# Fitting a nanobody to a Bacteroidota lipoprotein

The target is a lipoprotein from Bacteroidota, possibly just one domain of it.

Target sequence: MRKKHLLYTVALLLAFSSCHRSLEDRAARECKEYTERKCPTPDVNNTRMDSMVFEPSSRTIHYYHTLLGVADNEKAVTSKKAELRRALGEALKADPGTKGYKDAGFSFRYTYHSEKAPSKVLFDVTYTAKDYQR

Starting nanobody: QVQLAESGGGLVQPGGSLRLSCSASGGFDDYLFIGWYRQAPGKQRELVASIFNINGLLTNYADSVKGRFTISRDNVEKRVYLEMNNLKPEDTAVYYCNADGDEGDYWGQGTQVTVSS

The predicted pose of the binder on its target:
Amino acid sequence: MRKKHLLYTVALLLAFSSCHRSLEDRAARECKEYTERKCPTPDVNNTRMDSMVFEPSSRTIHYYHTLLGVADNEKAVTSKKAELRRALGEALKADPGTKGYKDAGFSFRYTYHSEKAPSKVLFDVTYTAKDYQR
Amino acid sequence: QVQLAESGGGLVQPGGSLRLSCSASGGFDDYLFIGWYRQAPGKQRELVASIFNINGLLTNYADSVKGRFTISRDNVEKRVYLEMNNLKPEDTAVYYCNADGDEGDYWGQGTQVTVSS
Repeated sequence: MRKKHLLYTVALLLAFSSCHRSLEDRAARECKEYTERKCPTPDVNNTRMDSMVFEPSSRTIHYYHTLLGVADNEKAVTSKKAELRRALGEALKADPGTKGYKDAGFSFRYTYHSEKAPSKVLFDVTYTAKDYQR
Repeated sequence: QVQLAESGGGLVQPGGSLRLSCSASGGFDDYLFIGWYRQAPGKQRELVASIFNINGLLTNYADSVKGRFTISRDNVEKRVYLEMNNLKPEDTAVYYCNADGDEGDYWGQGTQVTVSS
């Protein structure tokens, strides 16, 4: 009776610990695993994801991309900057995969570099909870 | 010189449907942005729906048309479509196709949509 009760208590505590690990630890692990297993992603629609990084001090999931081909165009990106900010924000709102992080108030940053000039940032935006309300 | 040509406008009753089409002589692969705008009399031109040719083809809609309108692109037919369902009188406007890319920002001449009983 005592040993079985203690065993169930320990198992329950471990299950709770596993279920209640910090979201920051989960974000860090998921960003690392995605980067190692999937990045650089295939070039789809003039875009490659190079990495996904969790920044713990700001609680930010930071996506790094490279724009290729017709999207590697500073003039066009600048001309449609407000529209791009809106479109990315709507995609973030609609993404069920980030719901837990959005509910916890995480920030999301998107940085897009030029393939032709890799040190050049063509677009950089950060969304906070105020931007994506869920 | 790039020409965008809209078609598919017309008169429709409230609750009806229309499909607008935009063609470009070289297709749409060379543009970062493709959008449908509309302008009602006495109002400023407004973005209705858009596609960015980045990521997974980022689409976006004005709040007033979300759930009723769908933008799509057909690379084989070299067309962009705006499927408009459950049309309302406030959707009455001239609809313009816009494409922005390497050679510049191009606009069609517009197609009239009128929603009236």

The site includes a helical stretch from Ala76 to Ala91, strand residues such as Thr47, Leu67 and Tyr112, and loops around Asn45 and Val70. Numbering is sequential along each chain, not by an antibody scheme.

All structures and outcomes here are a model's predictions, plausible but never measured. Each candidate mutates the parent, the best nanobody so far.

## Candidate 1: p.Leu32Asp, p.Leu57Val

Problem: Binder Leu32 (CDR1) rests against target Ala71, Ala76 and Val77, and Leu57 (CDR2) against target Asn45. What do these mutations do to predicted affinity?

Solution: They lower it sharply, and the parent stays. The model cannot place the candidate reliably. Burying a charge in a nonpolar patch is a likely cost, though the valine may contribute.

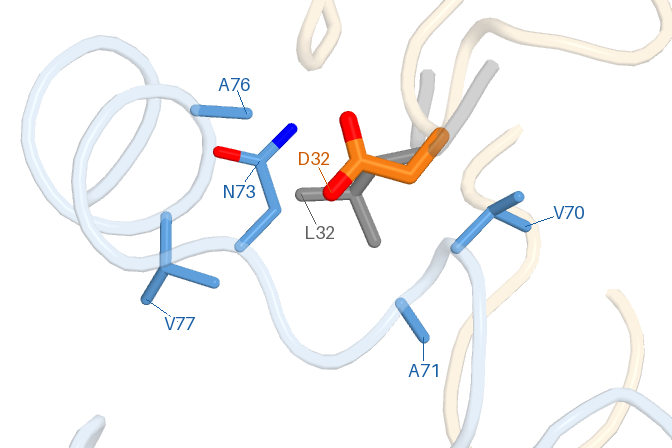
p.Leu32Asp near target Ala71, Ala76 and Val77, with the old side chain gray, the new one orange and target residues blue. These views use one predicted model apiece and draw its polar contacts as dashes; the discussion ignores those that don't recur across predictions.

## Candidate 2: p.Ile54Ala

Problem: Binder Ile54 (CDR2) nestles against target Leu67 and Leu84. Would the binder be expected to bind better or worse with alanine there?

Solution: Much worse, apparently, so the parent stays. No dependable pose emerges. Alanine is probably too short to fill the hydrophobic space by the leucines.

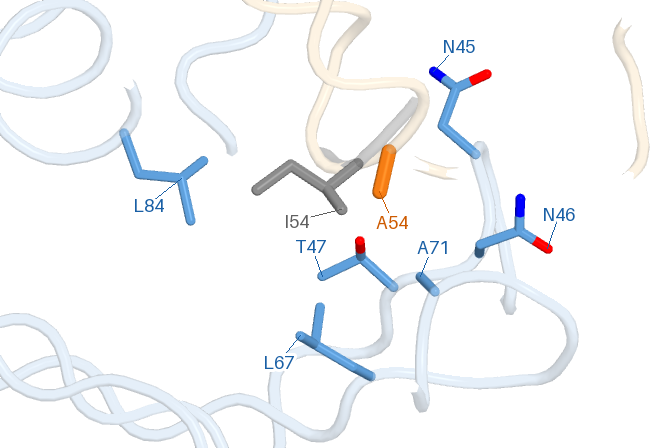
p.Ile54Ala near target Leu67 and Leu84.

## Candidate 3: p.Gly101Asn

Problem: Binder Gly101 (CDR3) grazes target Asn73 and Ala76. If the parent acquires asparagine there, which way does modelled binding move?

Solution: Downward, most likely, and the parent stays. The pose becomes uncertain. Glycine's faint contacts do not explain why this parent resists the change.

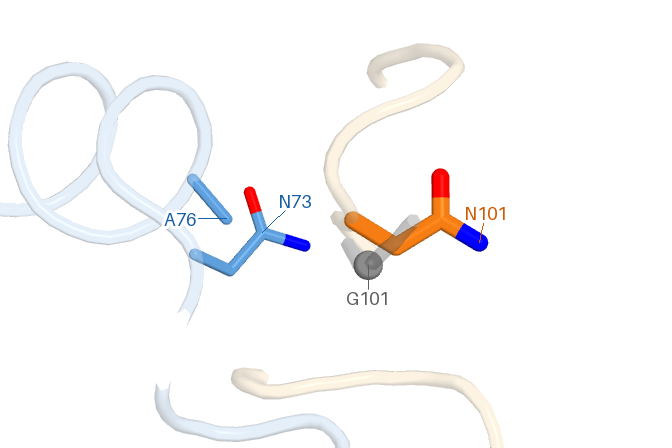
p.Gly101Asn near target Asn73 and Ala76.

## Candidate 4: p.Asp29Trp, p.Phe52Met

Problem: Binder Asp29 (CDR1) brushes target Val70, while Phe52 (CDR2) lies across target Lys80, Glu83, Leu84 and Ala87. Does this candidate retain less predicted affinity than the parent?

Solution: Yes, it retains less and is dropped. Its placement is unreliable. Losing a flat, rigid ring against the helix is the likelier cause, but neither mutation is isolated.

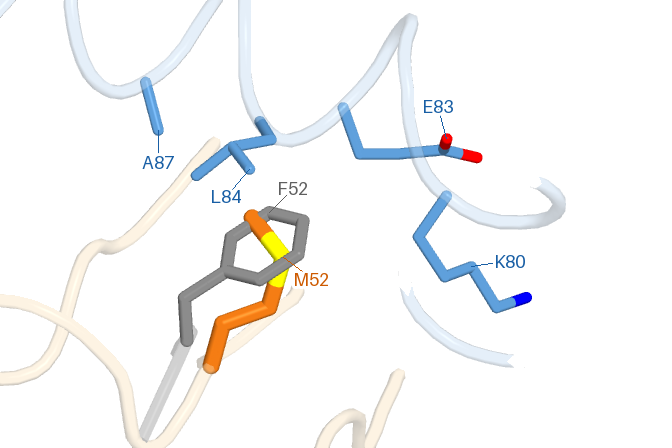
p.Phe52Met near target Lys80, Glu83, Leu84 and Ala87.

## Candidate 5: p.Asp100Leu

Problem: Binder Asp100 (CDR3) hydrogen-bonds to target Ser79 and leans on Lys80. What is the likely effect of leucine?

Solution: A predicted gain in binding, making this the new parent. Leu100 gives up the Ser79 bond and contacts target Ala76 and Lys80. Binder Tyr37 replaces Asn98 in hydrogen-bonding to that lysine. Covering alanine and lysine's hydrocarbon stem probably pays better than stripping water from a carboxylate.

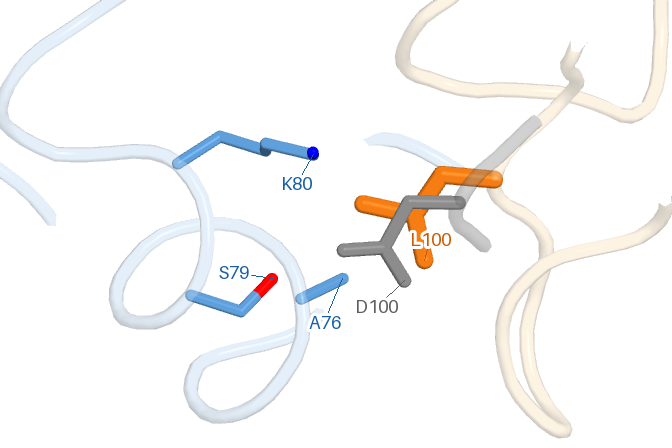
p.Asp100Leu near target Ala76, Ser79 and Lys80.

## Candidate 6: p.Phe33Ile, p.Gly56Arg, p.Asp105Ser

Problem: Binder Phe33 (CDR1) meets target Lys80 and Glu83. Gly56 (CDR2) skims target Asn45, and Asp105 (CDR3) skims target Lys80. What do these mutations do to computed affinity?

Solution: Nothing meaningful, so the parent stays. Ile33 keeps only Lys80, Arg56 remains marginal, and Ser105 has no lasting contact. Binder Leu47 reaches target Glu83. At target Arg86, binder Asn60 trades packing for a hydrogen bond, while Tyr61's backbone bond and Asp63's salt bridge disappear. Gains and losses may cancel.

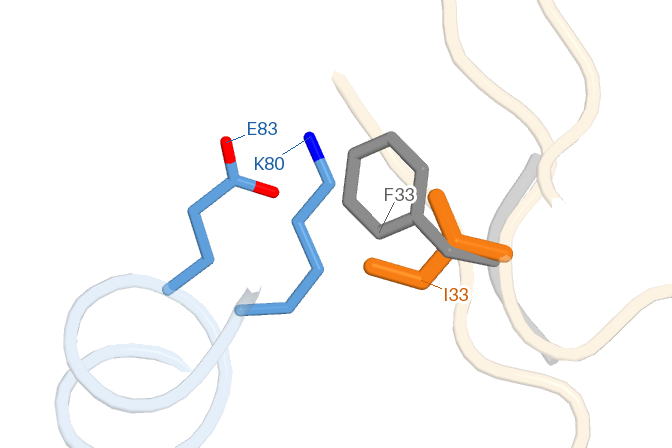
p.Phe33Ile near target Lys80 and Glu83.

## Candidate 7: p.Phe52Lys, p.Ile54His, p.Asp102Tyr

Problem: Binder Phe52 covers the target helix. Ile54 contacts target Leu67 and Leu84 and shares a backbone hydrogen bond with Asn45. Asp102 (CDR3) hydrogen-bonds to target Asn73. Is modelled binding better or worse after these mutations?

Solution: Far worse, and the parent stays. No trustworthy complex forms. Lysine and histidine probably suit the leucine-rich surface poorly, though blame cannot be apportioned.

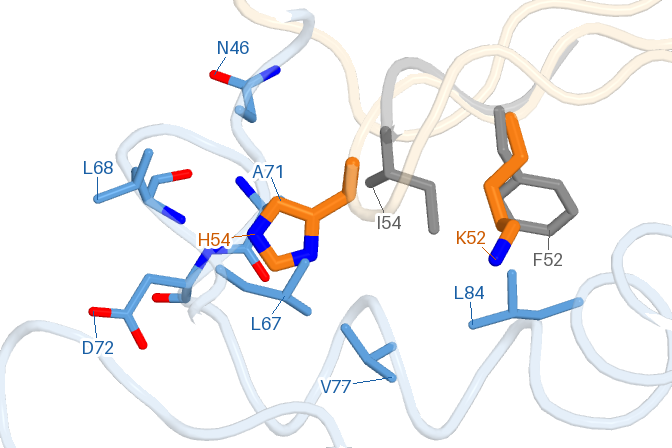
p.Ile54His and p.Phe52Lys, laid onto the parent's pose, near target Leu67, Val77 and Leu84.

## Candidate 8: p.Leu32Met, p.Phe52Met, p.Leu58Ile

Problem: Binder Leu32 sits against target Ala71, Ala76 and Val77, Phe52 against the helix, and Leu58 (CDR2) against target Leu88. If the parent acquires these mutations, where does predicted binding go?

Solution: Steeply downward, and the parent stays. The model finds no convincing placement. Every replacement is hydrophobic, which suggests that shape matters as well as greasiness.

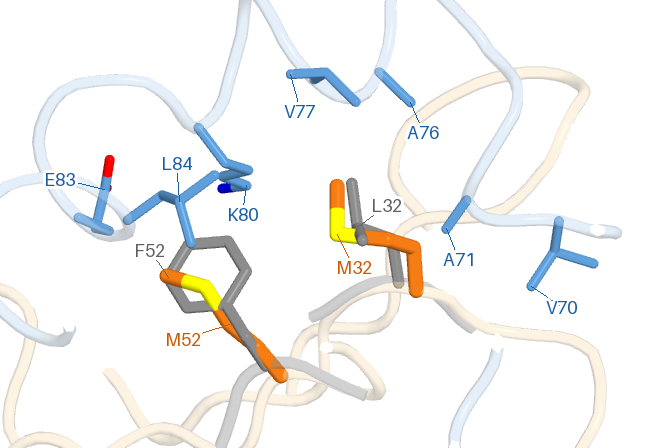
p.Leu32Met and p.Phe52Met near target Ala76, Val77, Lys80 and Leu84.

## Candidate 9: p.Leu57Ile, p.Asp102Tyr

Problem: Binder Leu57 rests on target Asn45, and Asp102 hydrogen-bonds to target Asn73. Is this candidate expected to retain less affinity than the parent?

Solution: Yes, and it is dropped. Tyr102 contacts target Val70 and Asn73, with hydrogen bonds to Lys116 and, through backbone, Asn73. Binder Asn98 regains target Lys80. However, Ile57 only grazes Asn45, and binder Ile54 loses its backbone bond there. Loosening around Asn45 may outweigh the additions.

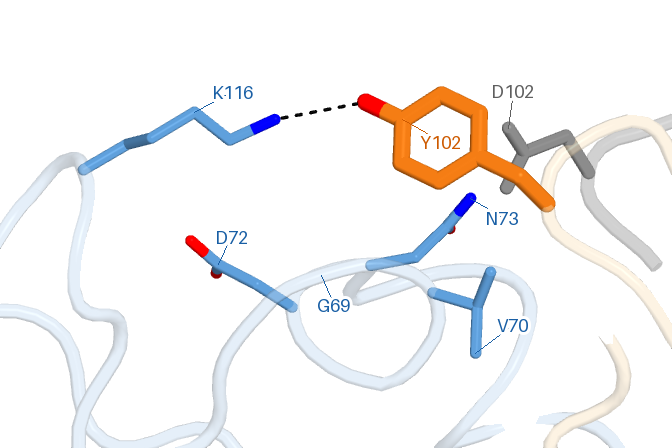
p.Asp102Tyr near target Val70, Asn73 and Lys116.

## Candidate 10: p.Asp29Trp, p.Leu57Pro

Problem: Binder Asp29 lightly touches target Val70, and Leu57 leans on target Asn45. What is the likely effect of this pair?

Solution: A predicted gain, and both mutations enter the parent. Trp29 makes no persistent contact, while Pro57 stays against Asn45. Binder Asp30 now meets target Val70, Gly56 makes a backbone hydrogen bond to Asn45, and Asn98 bonds to Lys80. Proline may steady CDR2, although tryptophan could help indirectly.

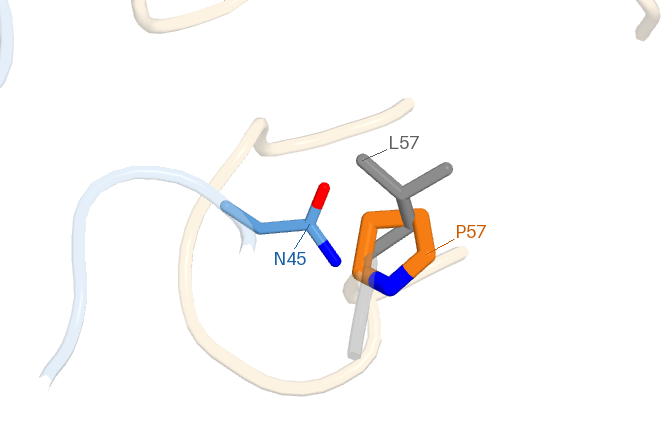
p.Leu57Pro near target Asn45.

## Candidate 11: p.Leu32Gln, p.Phe52Ile

Problem: Binder Leu32 still covers target Ala71, Ala76 and Val77, and Phe52 spans target Lys80, Glu83, Leu84 and Ala87. What do these mutations do to predicted affinity?

Solution: They lower it greatly, and the parent stays. No reliable pose is found. Glutamine brings an amide to a nonpolar patch and isoleucine lacks the ring's breadth, so either could be responsible.

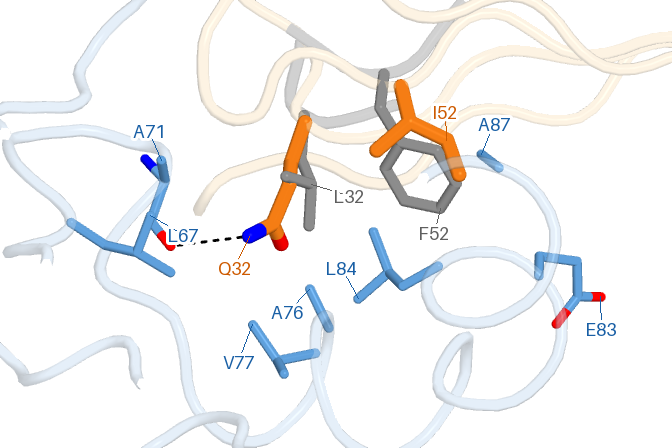
p.Leu32Gln and p.Phe52Ile near target Ala71, Val77, Leu84 and Ala87.

## Candidate 12: p.Asp30Met, p.Asn55Thr, p.Pro57Gln

Problem: Binder Asp30 (CDR1) touches target Val70, and Pro57 touches target Asn45. Binder Asn55 (CDR2) makes backbone hydrogen bonds to target Asn45 and Thr47, and both bonds to and rests on Tyr112. Would the mutated binder be expected to bind better or worse?

Solution: Much worse, so the parent stays. Met30 keeps Val70. Thr55 keeps the Thr47 and Tyr112 bonds but loses the Asn45 bond and Tyr112 packing. Gln57 only brushes Asn45, and binder Gly56 loses its bond there. A weakened grip on this loop is the likely cause.

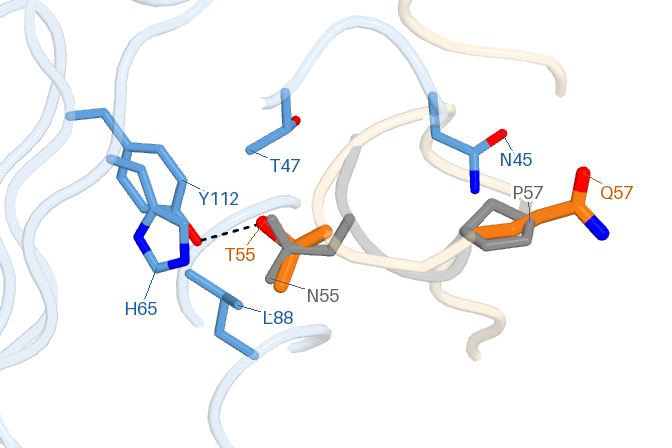
p.Asn55Thr and p.Pro57Gln near target Asn45, Thr47 and Tyr112.

## Candidate 13: p.Tyr31Phe, p.Asn53Gln, p.Pro57Arg

Problem: Binder Tyr31 (CDR1) skims target Asn46 and Val70. Asn53 (CDR2) and Pro57 rest on target Asn45, and Asn53 makes a backbone hydrogen bond to Asn46. With these mutations, which way does computed binding move?

Solution: Far downward, and the parent stays. Phe31 skims only Val70. Gln53 keeps the Asn46 bond and trades packing on Asn45 for a hydrogen bond. Arg57 hardly reaches Asn45, and binder Gly56 again loses its bond. Removing proline may be the shared problem, though it is never tested alone.

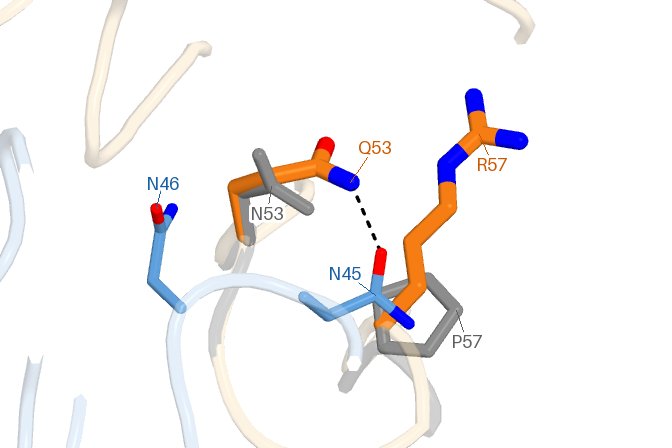
p.Pro57Arg and p.Asn53Gln near target Asn45 and Asn46.

## Candidate 14: p.Tyr31Phe, p.Leu100Val, p.Gly101Asn

Problem: Binder Tyr31 grazes target Asn46 and Val70, Leu100 lies against target Ala76 and Lys80, and Gly101 has no lasting contact. Does this candidate retain less predicted affinity than the parent?

Solution: No, it holds more, and all its mutations enter the parent. Phe31 and Val100 preserve the old contacts, and Asn101 brushes target Val70 and Ala76. Binder Asp102 gains packing and a backbone hydrogen bond with target Asn73. CDR3 may sit better, but no single mutation earns the credit. Since p.Gly101Asn alone hurt the starting design, its effect probably depends on context.

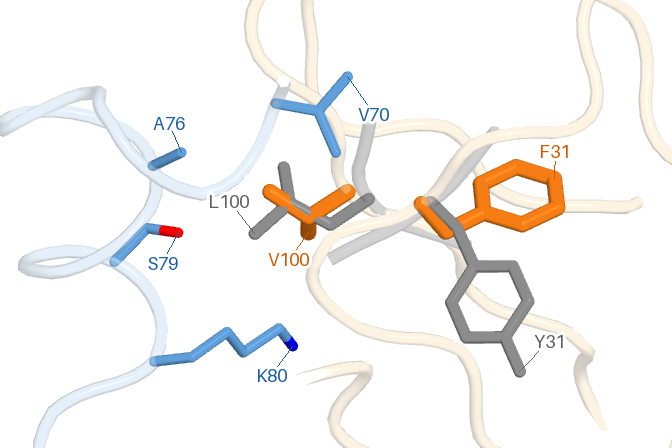
p.Leu100Val and p.Tyr31Phe near target Val70, Ala76 and Lys80.

## Candidate 15: p.Asn55Glu

Problem: Binder Asn55 hydrogen-bonds to target Asn45, Thr47 and Tyr112, and also leans on the tyrosine. What is the likely effect of glutamate?

Solution: No real change in predicted binding, so the parent stays. Glu55 preserves these interactions, adding a backbone-to-backbone bond with Asn45 and packing against Thr47, while binder Ile54 loses contact with target Tyr112. Reliance on backbone bonds may explain the tolerance.

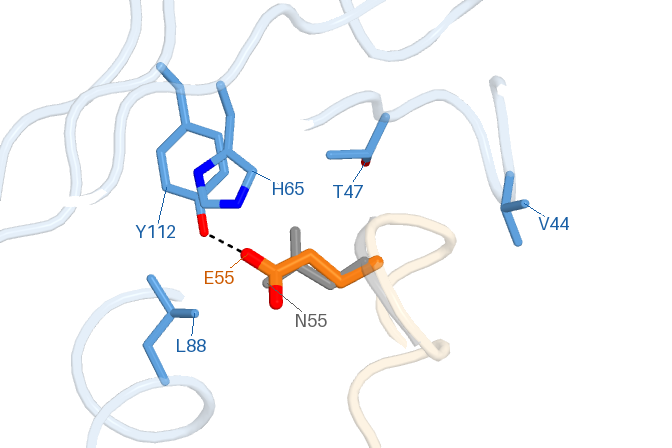
p.Asn55Glu near target Thr47 and Tyr112.

## The resulting nanobody

Candidate 14 is the best overall. It carries p.Asp29Trp, p.Tyr31Phe, p.Leu57Pro, p.Asp100Val and p.Gly101Asn, has a confidently modelled interface, and is predicted to bind far better than the start.

Final sequence: QVQLAESGGGLVQPGGSLRLSCSASGGFWDFLFIGWYRQAPGKQRELVASIFNINGPLTNYADSVKGRFTISRDNVEKRVYLEMNNLKPEDTAVYYCNAVNDEGDYWGQGTQVTVSS

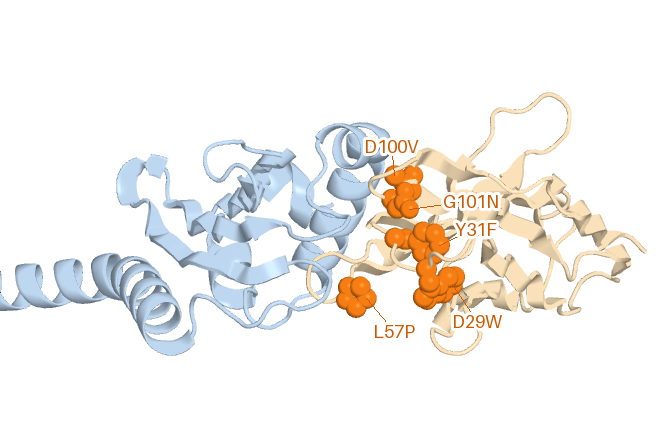
The final complex, with the target pale blue, the binder pale orange and side chains that differ from the start as orange spheres.

## What this target wants

The predictions favor a closely fitted hydrophobic core: binder Leu32 against target Ala71, Ala76 and Val77, Phe52 across the helix, and Ile54 against target Leu67 and Leu84. Only Ile54 is tested alone, but every candidate altering any of these loses ground. Binder position 100 favors a nonpolar side chain, leucine or valine, beside target Ala76 and Lys80.

Around this core, the predictions favor backbone hydrogen bonds from CDR2 to target Asn45, Asn46 and Thr47, with proline at binder position 57 and asparagine or glutamate at 55. Binder Leu58 covers target Ala87 and Leu88, and Asp102 holds target Asn73. Framework residues Asp63 and Lys66 form salt bridges with target Arg86 and Glu90, though neither is mutated.

The predictions argue against shrinking, reshaping or adding polarity to the core, and against loosening the hold on target Asn45, even when new contacts appear elsewhere.